Redesigning a nanobody against the regulatory protein SoxS

The target is the regulatory protein SoxS from Rhodobacterales, and the sequence used may be one domain of it: MLRSRRTLISHIAAIALAGSAGLASAQELTLFMVEQKGCIYCERWHAEVGDAYPKTSEGRAAPLRPIDLRADPPEGVTFARRAVFTPTFILVRDGAEIARLEGYPGEDFFWPLLAEMLTDAGAVLEPGG
The binder is a nanobody, numbered sequentially along its chain, and it started as: QVQLVESGGGVVQAGGSLRLSCAASGSIDRIFVMAWYRQAPGNVRRLVAAIGDDLSLINYEDSVRGRFTISRDNAENTVSLQMNSLKPEDTAIYYCNVYARNRETRLLFDSWGQGTQVTVSS

A model of the two together, with the target as the first chain:
């Protein structure tokens, strides 16, 4: 029996995209910085930390989002309470506040405190060292 | 619950001294930072000084450096602020602040005292 050689392309891709995204990991972190014009310690934070922040593992884990003291939280974001000091740093996961630091005690205290908050939230941080 | 109790405020003449104290109590595992902030009328609350739990990290606001001394007693969870050479511009409400881990929930939190008034007359 002679069998004709025919290339079978049976790669009809099942293009059924699973329409359900898997259950999202709750790892979407944002660090809100509540600030206002004339806030000396907000300016100090920007001078000491601000340029470096996005280049650190902390900043990549929780990108900074500045917000004015008088502004409402963005749609889909809920703070546990209104901020009343500037700067106030509010860590948000999946639209909900999970921790905050009220005030800025200086660069040498900011980083360890932020790292505690992020580690509690499940972030994996690589110290620069 | 965590409570902060400030004491030591009052009225003094310029050049005088005061010592503020603040005791933290309640469900506390570890206090990473104890700090003093102040707020003058019509102004925002500003850092005065902060001290870490290993006592080696200390930060002072520039205008108080050399005049104020922050100290901390880890056995009593107490922070103190010795204020010397007081000036009228030091007049403010002084607030105790802590950054700590809650013993029961294990969450990091901050807490504030109710404030104590310091008034420096010329």
């Amino acid at each position: 029996m002679l069998r004709s050689r025919r290339t079978l392309i049976s790669h009809i891709a099942a293009i059924a995209l699973a329409g359900s995204a898997g259950l999202a990991s709750a790892q979407e972190l944002t660090l809100f910085m509540v600030e206002q014009k004339g806030c000396i310690y907000c300016e100090r934070w920007h001078a000491e930390v601000g340029d470096a922040y996005p280049k650190t593992s902390e900043g990549r884990a929780a990108p900074l989002r500045p917000i004015d003291l008088r502004a409402d939280p963005p749609e889909g974001v809920t703070f546990a309470r209104r901020a009343v000091f500037t700067p106030t740093f509010i860590l948000v996961r999946d639209g909900a506040e999970i921790a905050r630091l009220e005030g800025y005690p200086g660069e040498d205290f900011f980083w360890p405190l932020l790292a505690e908050m992020l580690t509690d939230a499940g972030a994996v941080l690589e110290p620069g060292g | 619950q965590v409570q902060l109790v400030e004491s030591g405020g009052g009225v003094v003449q310029a050049g005088g001294s005061l010592r503020l104290s603040c005791a933290a109590s309640g469900s506390i595992d570890r206090i990473f930072v104890m700090a003093w902030y102040r707020q003058a009328p019509g102004n925002v609350r500003r850092l005065v000084a902060a001290i870490g739990d290993d006592l080696s990290l200390i930060n002072y606001e520039d205008s108080v450096r050399g005049r104020f001394t922050i100290s901390r007693d880890n056995a009593e969870n107490t922070v103190s602020l010795q204020m010397n050479s007081l000036k009228p511009e030091d007049t403010a409400i002084y607030y105790c602040n802590v950054y700590a881990r809650n013993r029961e929930t294990r969450l990091l939190f901050d807490s504030w005292g109710q404030g104590t008034q310091v008034t420096v007359s010329s």
Everything that follows, structures and effects alike, comes from computational prediction and scoring of the binding interface, not from measurement.

The first mutant carried R101→M + D110→G, both in the nanobody's third CDR loop (CDR3), and the pair was predicted to be damaging, so the starting design remained the baseline. In that baseline, R101 formed a salt bridge with the target's E116 and D120. Binder D110 hydrogen-bonded to the backbone of target E102 and packed against that residue, though its negative charge sat near E102's own. Methionine kept only a faint touch on E116, and glycine only a faint one on target R100. A likely reason is that neither replacement could make the polar contacts it displaced, but the two effects can't be separated.

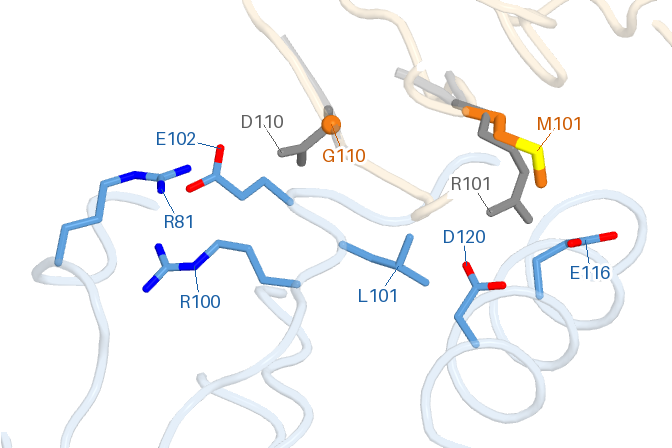
Close-up of R101→M and D110→G, with the old side chains in gray, the new ones in orange and target residues, including E102, E116 and D120, in blue. The close-ups each come from a single predicted structure, whose polar contacts are dashed; the discussion ignores those that don't recur across predictions.

The next mutant changed D110→T alone, and the modelled interaction got stronger, making this the new baseline. Threonine kept both of the aspartate's useful contacts, the hydrogen bond to the backbone of target E102 and the packing against E102. What disappeared was the negative charge facing another negative charge. Relief of that repulsion probably accounts for the gain, since threonine is neutral but still polar.

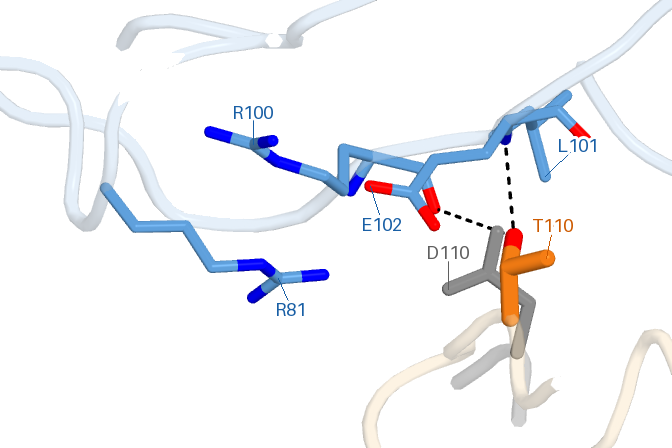
Close-up of D110→T beside target residues R100, L101 and E102.

Then came G52→F + L108→D, one mutation in CDR2 and one in CDR3, and computed binding went down sharply. The baseline stood. Phenylalanine at 52 did gain packing on the target's F109, P112 and L113. At 108, however, the baseline leucine had packed on target L101, L113, E116 and M117, and the aspartate that replaced it was left near the like-charged D120. The whole pose shifted as well, and framework residues Y37 and E61 lost polar contacts with the target. A charged side chain probably suits this largely greasy patch poorly, although the pair doesn't show how much of the damage came from position 52.

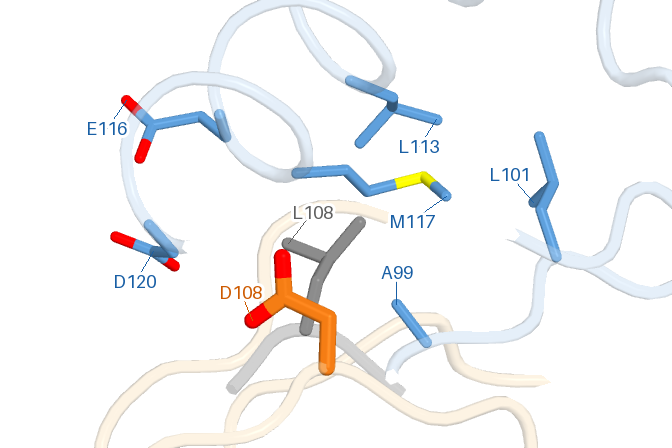
Close-up of L108→D, with target residues L101, L113, E116, M117 and D120.

R101→N was tried by itself, and it was predicted to be advantageous, so it was carried forward. The result is surprising on paper. The baseline arginine held a salt bridge with target E116 and D120, while the new asparagine had no steady contact with the target at all. The contacts don't explain the improvement; they show only that a visible salt bridge is no guarantee of a better prediction.

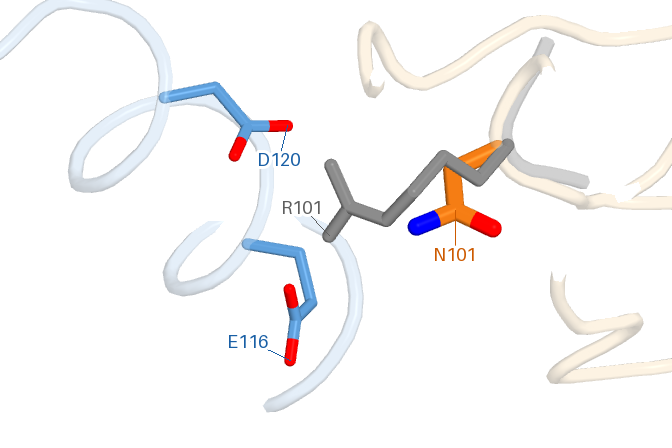
Close-up of R101→N, with target residues E116 and D120.

The following mutant combined F32→L in CDR1 with L57→S in CDR2, and computed binding went up, giving another new baseline. Leucine at 32 packed on the same two target residues as phenylalanine had, L113 and E116. Serine at 57 kept its packing on target F109 but gave up the contact with D108. Meanwhile CDR3 settled closer: N101 now hydrogen-bonded to target E116, L107 packed on D120, and the backbone of L108 hydrogen-bonded to D120. Those added contacts may underlie the gain, but neither mutation can be credited on its own.

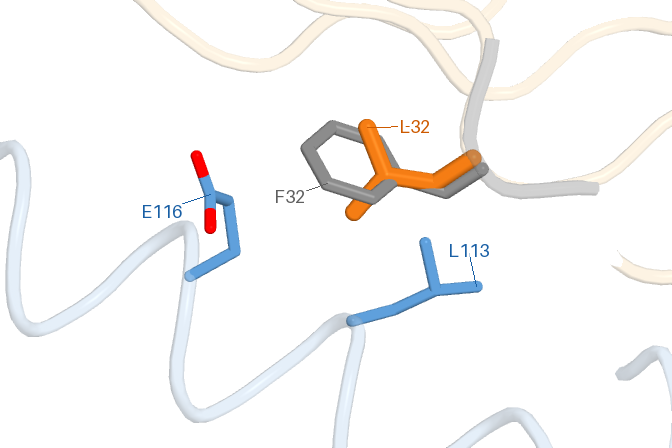
Close-up of F32→L, with target residues L113 and E116.

Two neighbours in CDR1 changed next, L32→E + V33→Y, and the modelled interaction got much weaker. The baseline was kept. Before the change, L32 packed on target L113 and E116, and V33 on F109 and L113. Afterwards the prediction could not place the binder dependably, so there are no new contacts worth reading. One plausible factor is the glutamate, which would put a negative charge where leucine had sat beside the acidic E116. The tyrosine's share is unknown.

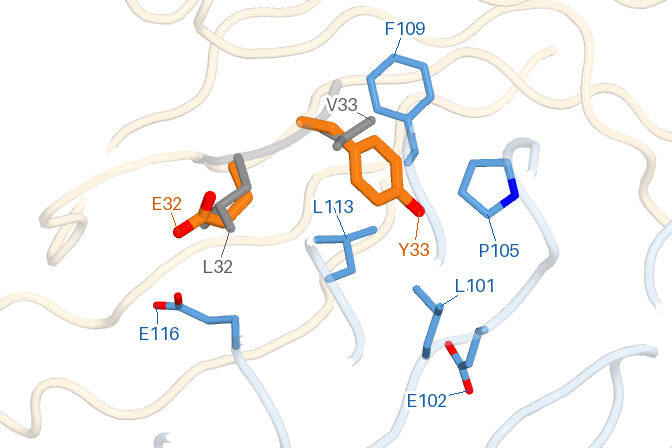
Close-up of L32→E and V33→Y, with target residues including F109, L113 and E116.

A50→L + F109→E paired a CDR2 mutation with one in CDR3, and it was predicted to be strongly damaging, so nothing was carried forward. The leucine at 50 packed on target F109, as alanine had, and added P105. The binder's own F109 had only grazed target R100, and its glutamate replacement made no steady contact. The clearer losses were in the framework: Y37 lost its packing on target G103 and its hydrogen bond to the backbone of Y104, and R46 no longer packed on Y41. Perhaps the bulkier side chain at 50 disturbed its surroundings, but the second mutation leaves that open.

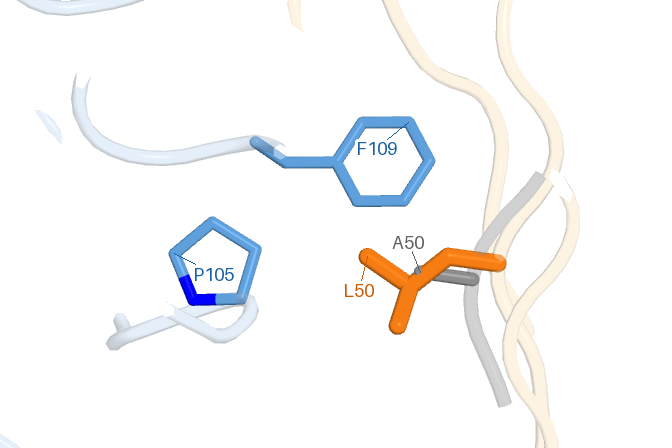
Close-up of A50→L, with target residues P105 and F109.

With I58→L, a single CDR2 mutation, computed binding stayed about level; the change was tolerated, and the baseline stayed as it was. Isoleucine had made only a glancing contact with the target's F109, and leucine did the same. The two are similar in size and equally greasy, which fits the neutral result.

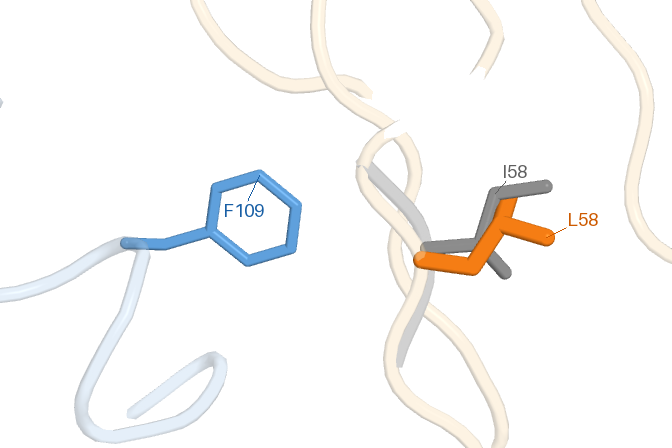
Close-up of I58→L, with target residue F109.

CDR3 was revisited with N101→R + T110→S, and computed binding went down, leaving the baseline in place. The arginine restored the salt bridge to target E116 and D120, and R30 gained one to E116 too. Yet L107 lost its packing on D120, and L108 lost its backbone hydrogen bond there. At 110, serine kept a hydrogen bond to the backbone of E102 but lost threonine's bond to the backbone of R100 and its packing on E102. Serine lacks threonine's methyl group, which may explain the lost packing. Again, extra salt bridges did not bring a better prediction.

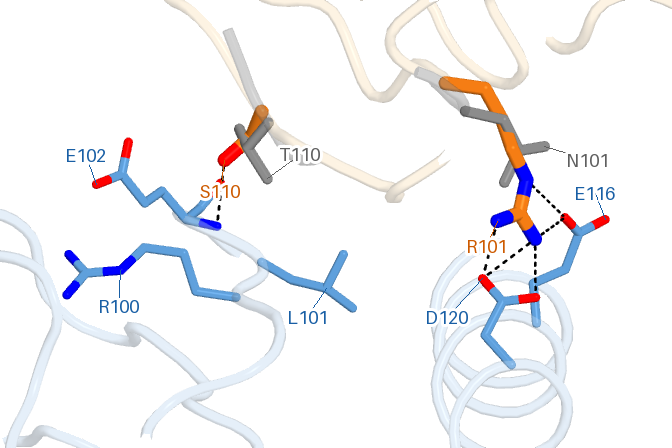
Close-up of N101→R and T110→S, with target residues R100, E102, E116 and D120.

L32→W + Y99→V joined CDR1 to CDR3, and the pair was predicted to be severely damaging. The baseline held. Tryptophan still packed on target L113 and E116, just as leucine had. At 99, the baseline tyrosine packed on L101, P105 and L113 and hydrogen-bonded to the backbone of E102; valine kept only L101 and L113. Valine has no polar group in its side chain, so losing that hydrogen bond is a likely part of the cost. L108 also lost contacts with L101 and D120, and the tryptophan's role can't be ruled out.

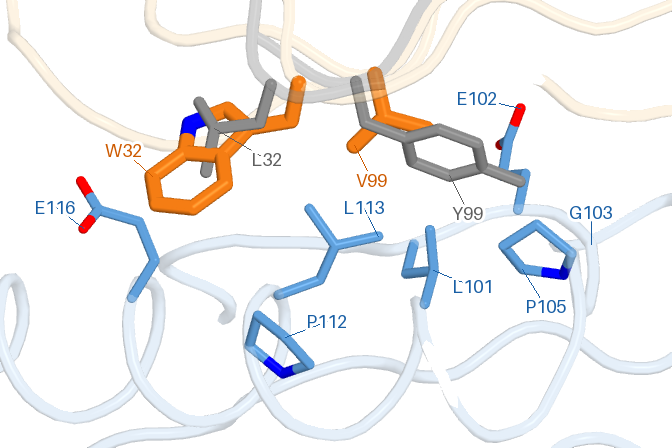
Close-up of L32→W and Y99→V, with target residues including L101, E102, P105, L113 and E116.

For N59→I + N101→Y, in CDR2 and CDR3, the modelled interaction got far weaker, and the baseline was retained. N59 had hydrogen-bonded to the backbone of target P105 while packing on F109. Isoleucine, with no polar group to offer, kept only the packing. Tyrosine at 101 actually reached more of the target than asparagine did, hydrogen-bonding to and packing on both E116 and D120. Even so, L107 and L108 lost their contacts with D120, and Y37 its packing on G103. The missing bond at 59 is a reasonable suspect, not a proven one.

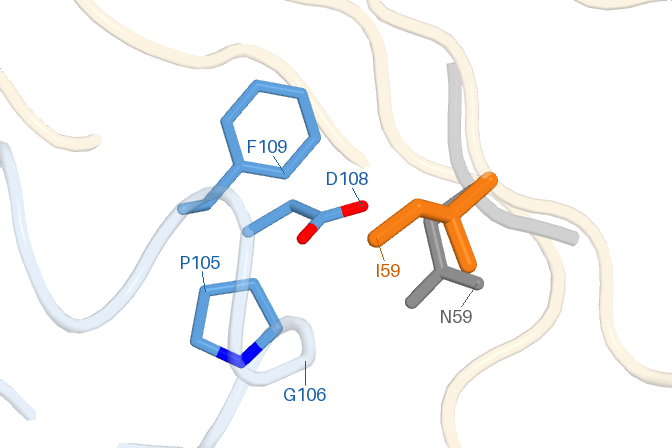
Close-up of N59→I, with target residues P105, G106, D108 and F109.

G52→V was tested alone in CDR2, and it was predicted to be damaging, so the baseline did not move. Valine packed on the target's F109, which glycine had merely grazed. In exchange, Y37 lost its packing on G103 and its hydrogen bond to the backbone of Y104. The added bulk probably cost more in the surrounding fit than its own contact returned.

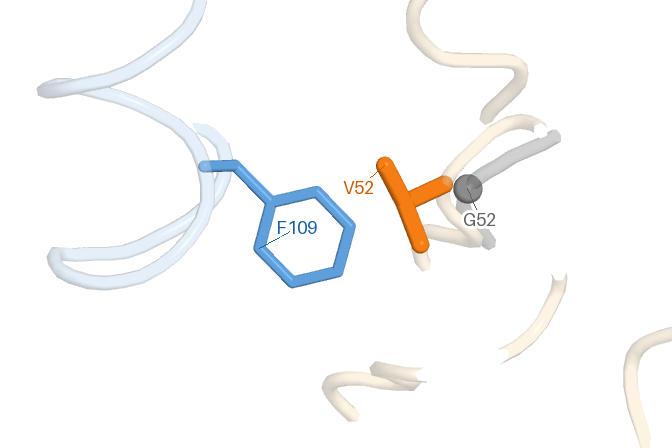
Close-up of G52→V, with target residue F109.

Another single mutation, Y99→R in CDR3, sent computed binding down steeply, and the baseline stayed. Arginine kept the hydrogen bond to the backbone of target E102 and the packing on P105 and L113, but it lost L101. Nearby, T110 lost its own hydrogen bond and packing at E102. A charged, non-aromatic side chain is probably a poor substitute for tyrosine's ring among these greasy residues, even when the polar contact survives.

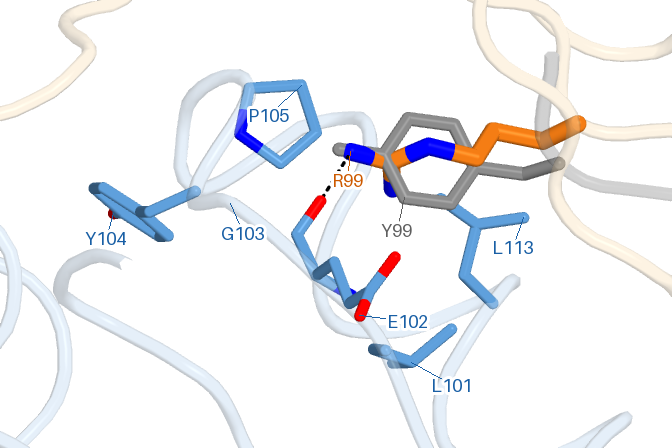
Close-up of Y99→R, with target residues L101, E102, P105 and L113.

Y99→M + L108→Y, both in CDR3, was likewise predicted to be highly damaging, and the baseline was left unchanged. Methionine packed on target L101, G103, P105 and L113 but could not replace tyrosine's hydrogen bond to the backbone of E102. Tyrosine at 108 gained hydrogen bonds to E116 and D120, yet no longer packed on L101 or L113. Exchanging greasy contacts for polar ones may have been a poor trade here, though the pair hides which mutation mattered more.

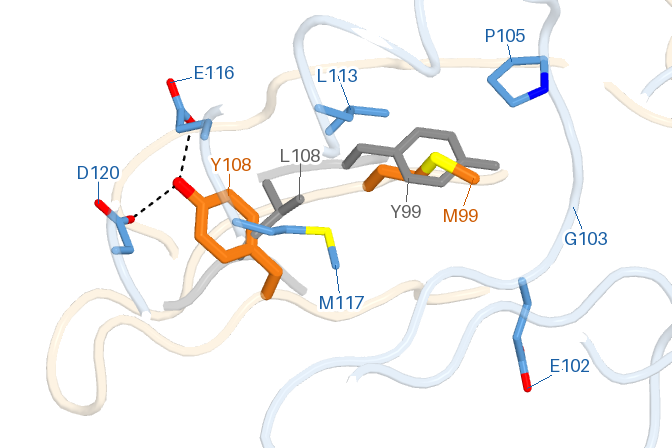
Close-up of Y99→M and L108→Y, with target residues including E102, P105, L113, E116 and D120.

V33→W + T110→D brought together CDR1 and CDR3, and the modelled interaction got much weaker, so the baseline was not replaced. V33 had packed on target F109 and L113, while T110 had hydrogen-bonded to the backbones of R100 and E102. No dependable placement came out for the mutant, so its contacts can't be compared. The aspartate would bring back a negative charge near E102, which may have contributed; the much larger tryptophan may have too.

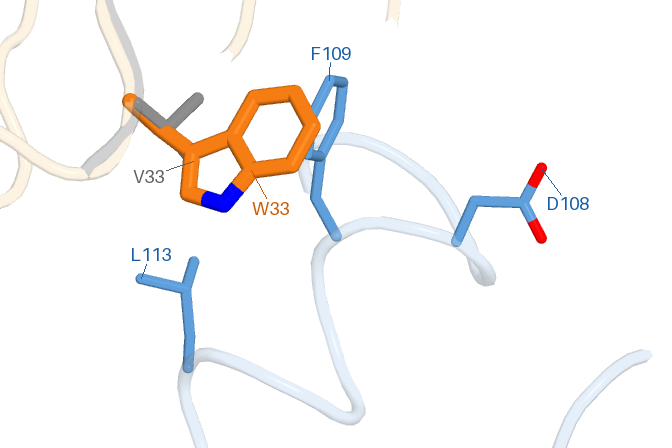
Close-up of V33→W, with the mutant laid onto the earlier design's pose beside target residues D108, F109 and L113.

The best design overall was therefore the one carrying F32→L, L57→S, R101→N and D110→T, predicted to be far better than the start: QVQLVESGGGVVQAGGSLRLSCAASGSIDRILVMAWYRQAPGNVRRLVAAIGDDLSSINYEDSVRGRFTISRDNAENTVSLQMNSLKPEDTAIYYCNVYANNRETRLLFTSWGQGTQVTVSS

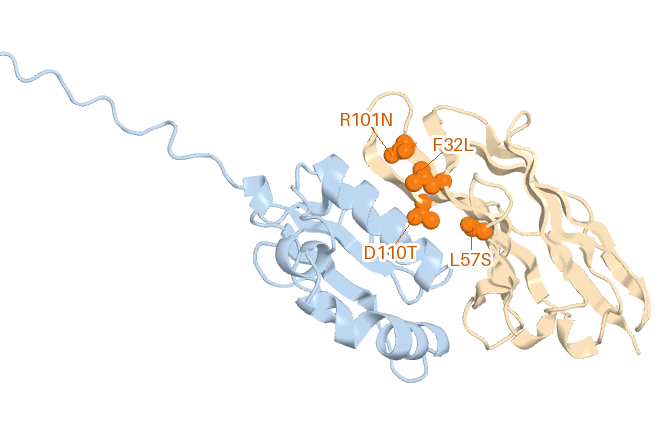
The whole final complex, with the target in pale blue, the binder in pale orange and the side chains that differ from the start as orange spheres.

So what does this target seem to want? The predictions favor a tyrosine at 99, whose ring packs on target L101, P105 and L113 while its polar end reaches the backbone of E102. Arginine failed there alone, and valine and methionine failed in pairs. They favor a greasy leucine at 108, over L101, L113 and M117; aspartate and tyrosine both did badly, though always with a partner mutation. At 110, a small, neutral side chain that can hydrogen-bond is preferred, and threonine beat aspartate in a clean comparison beside the acidic E102. In CDR1, leucine at 32 and valine at 33 belong to the best design, but every test there was paired, so that advice is softer. Asparagine at 59 looks worth keeping for its bond to the backbone of P105, with the same caution. Glycine at 52 is best left small.

The things to avoid are negative charge near E102, E116 and D120, and bulk added to CDR2 for the sake of one more contact. Position 101 carries a different warning: asparagine beat arginine there despite the lost salt bridge, so contacts alone should not decide a design.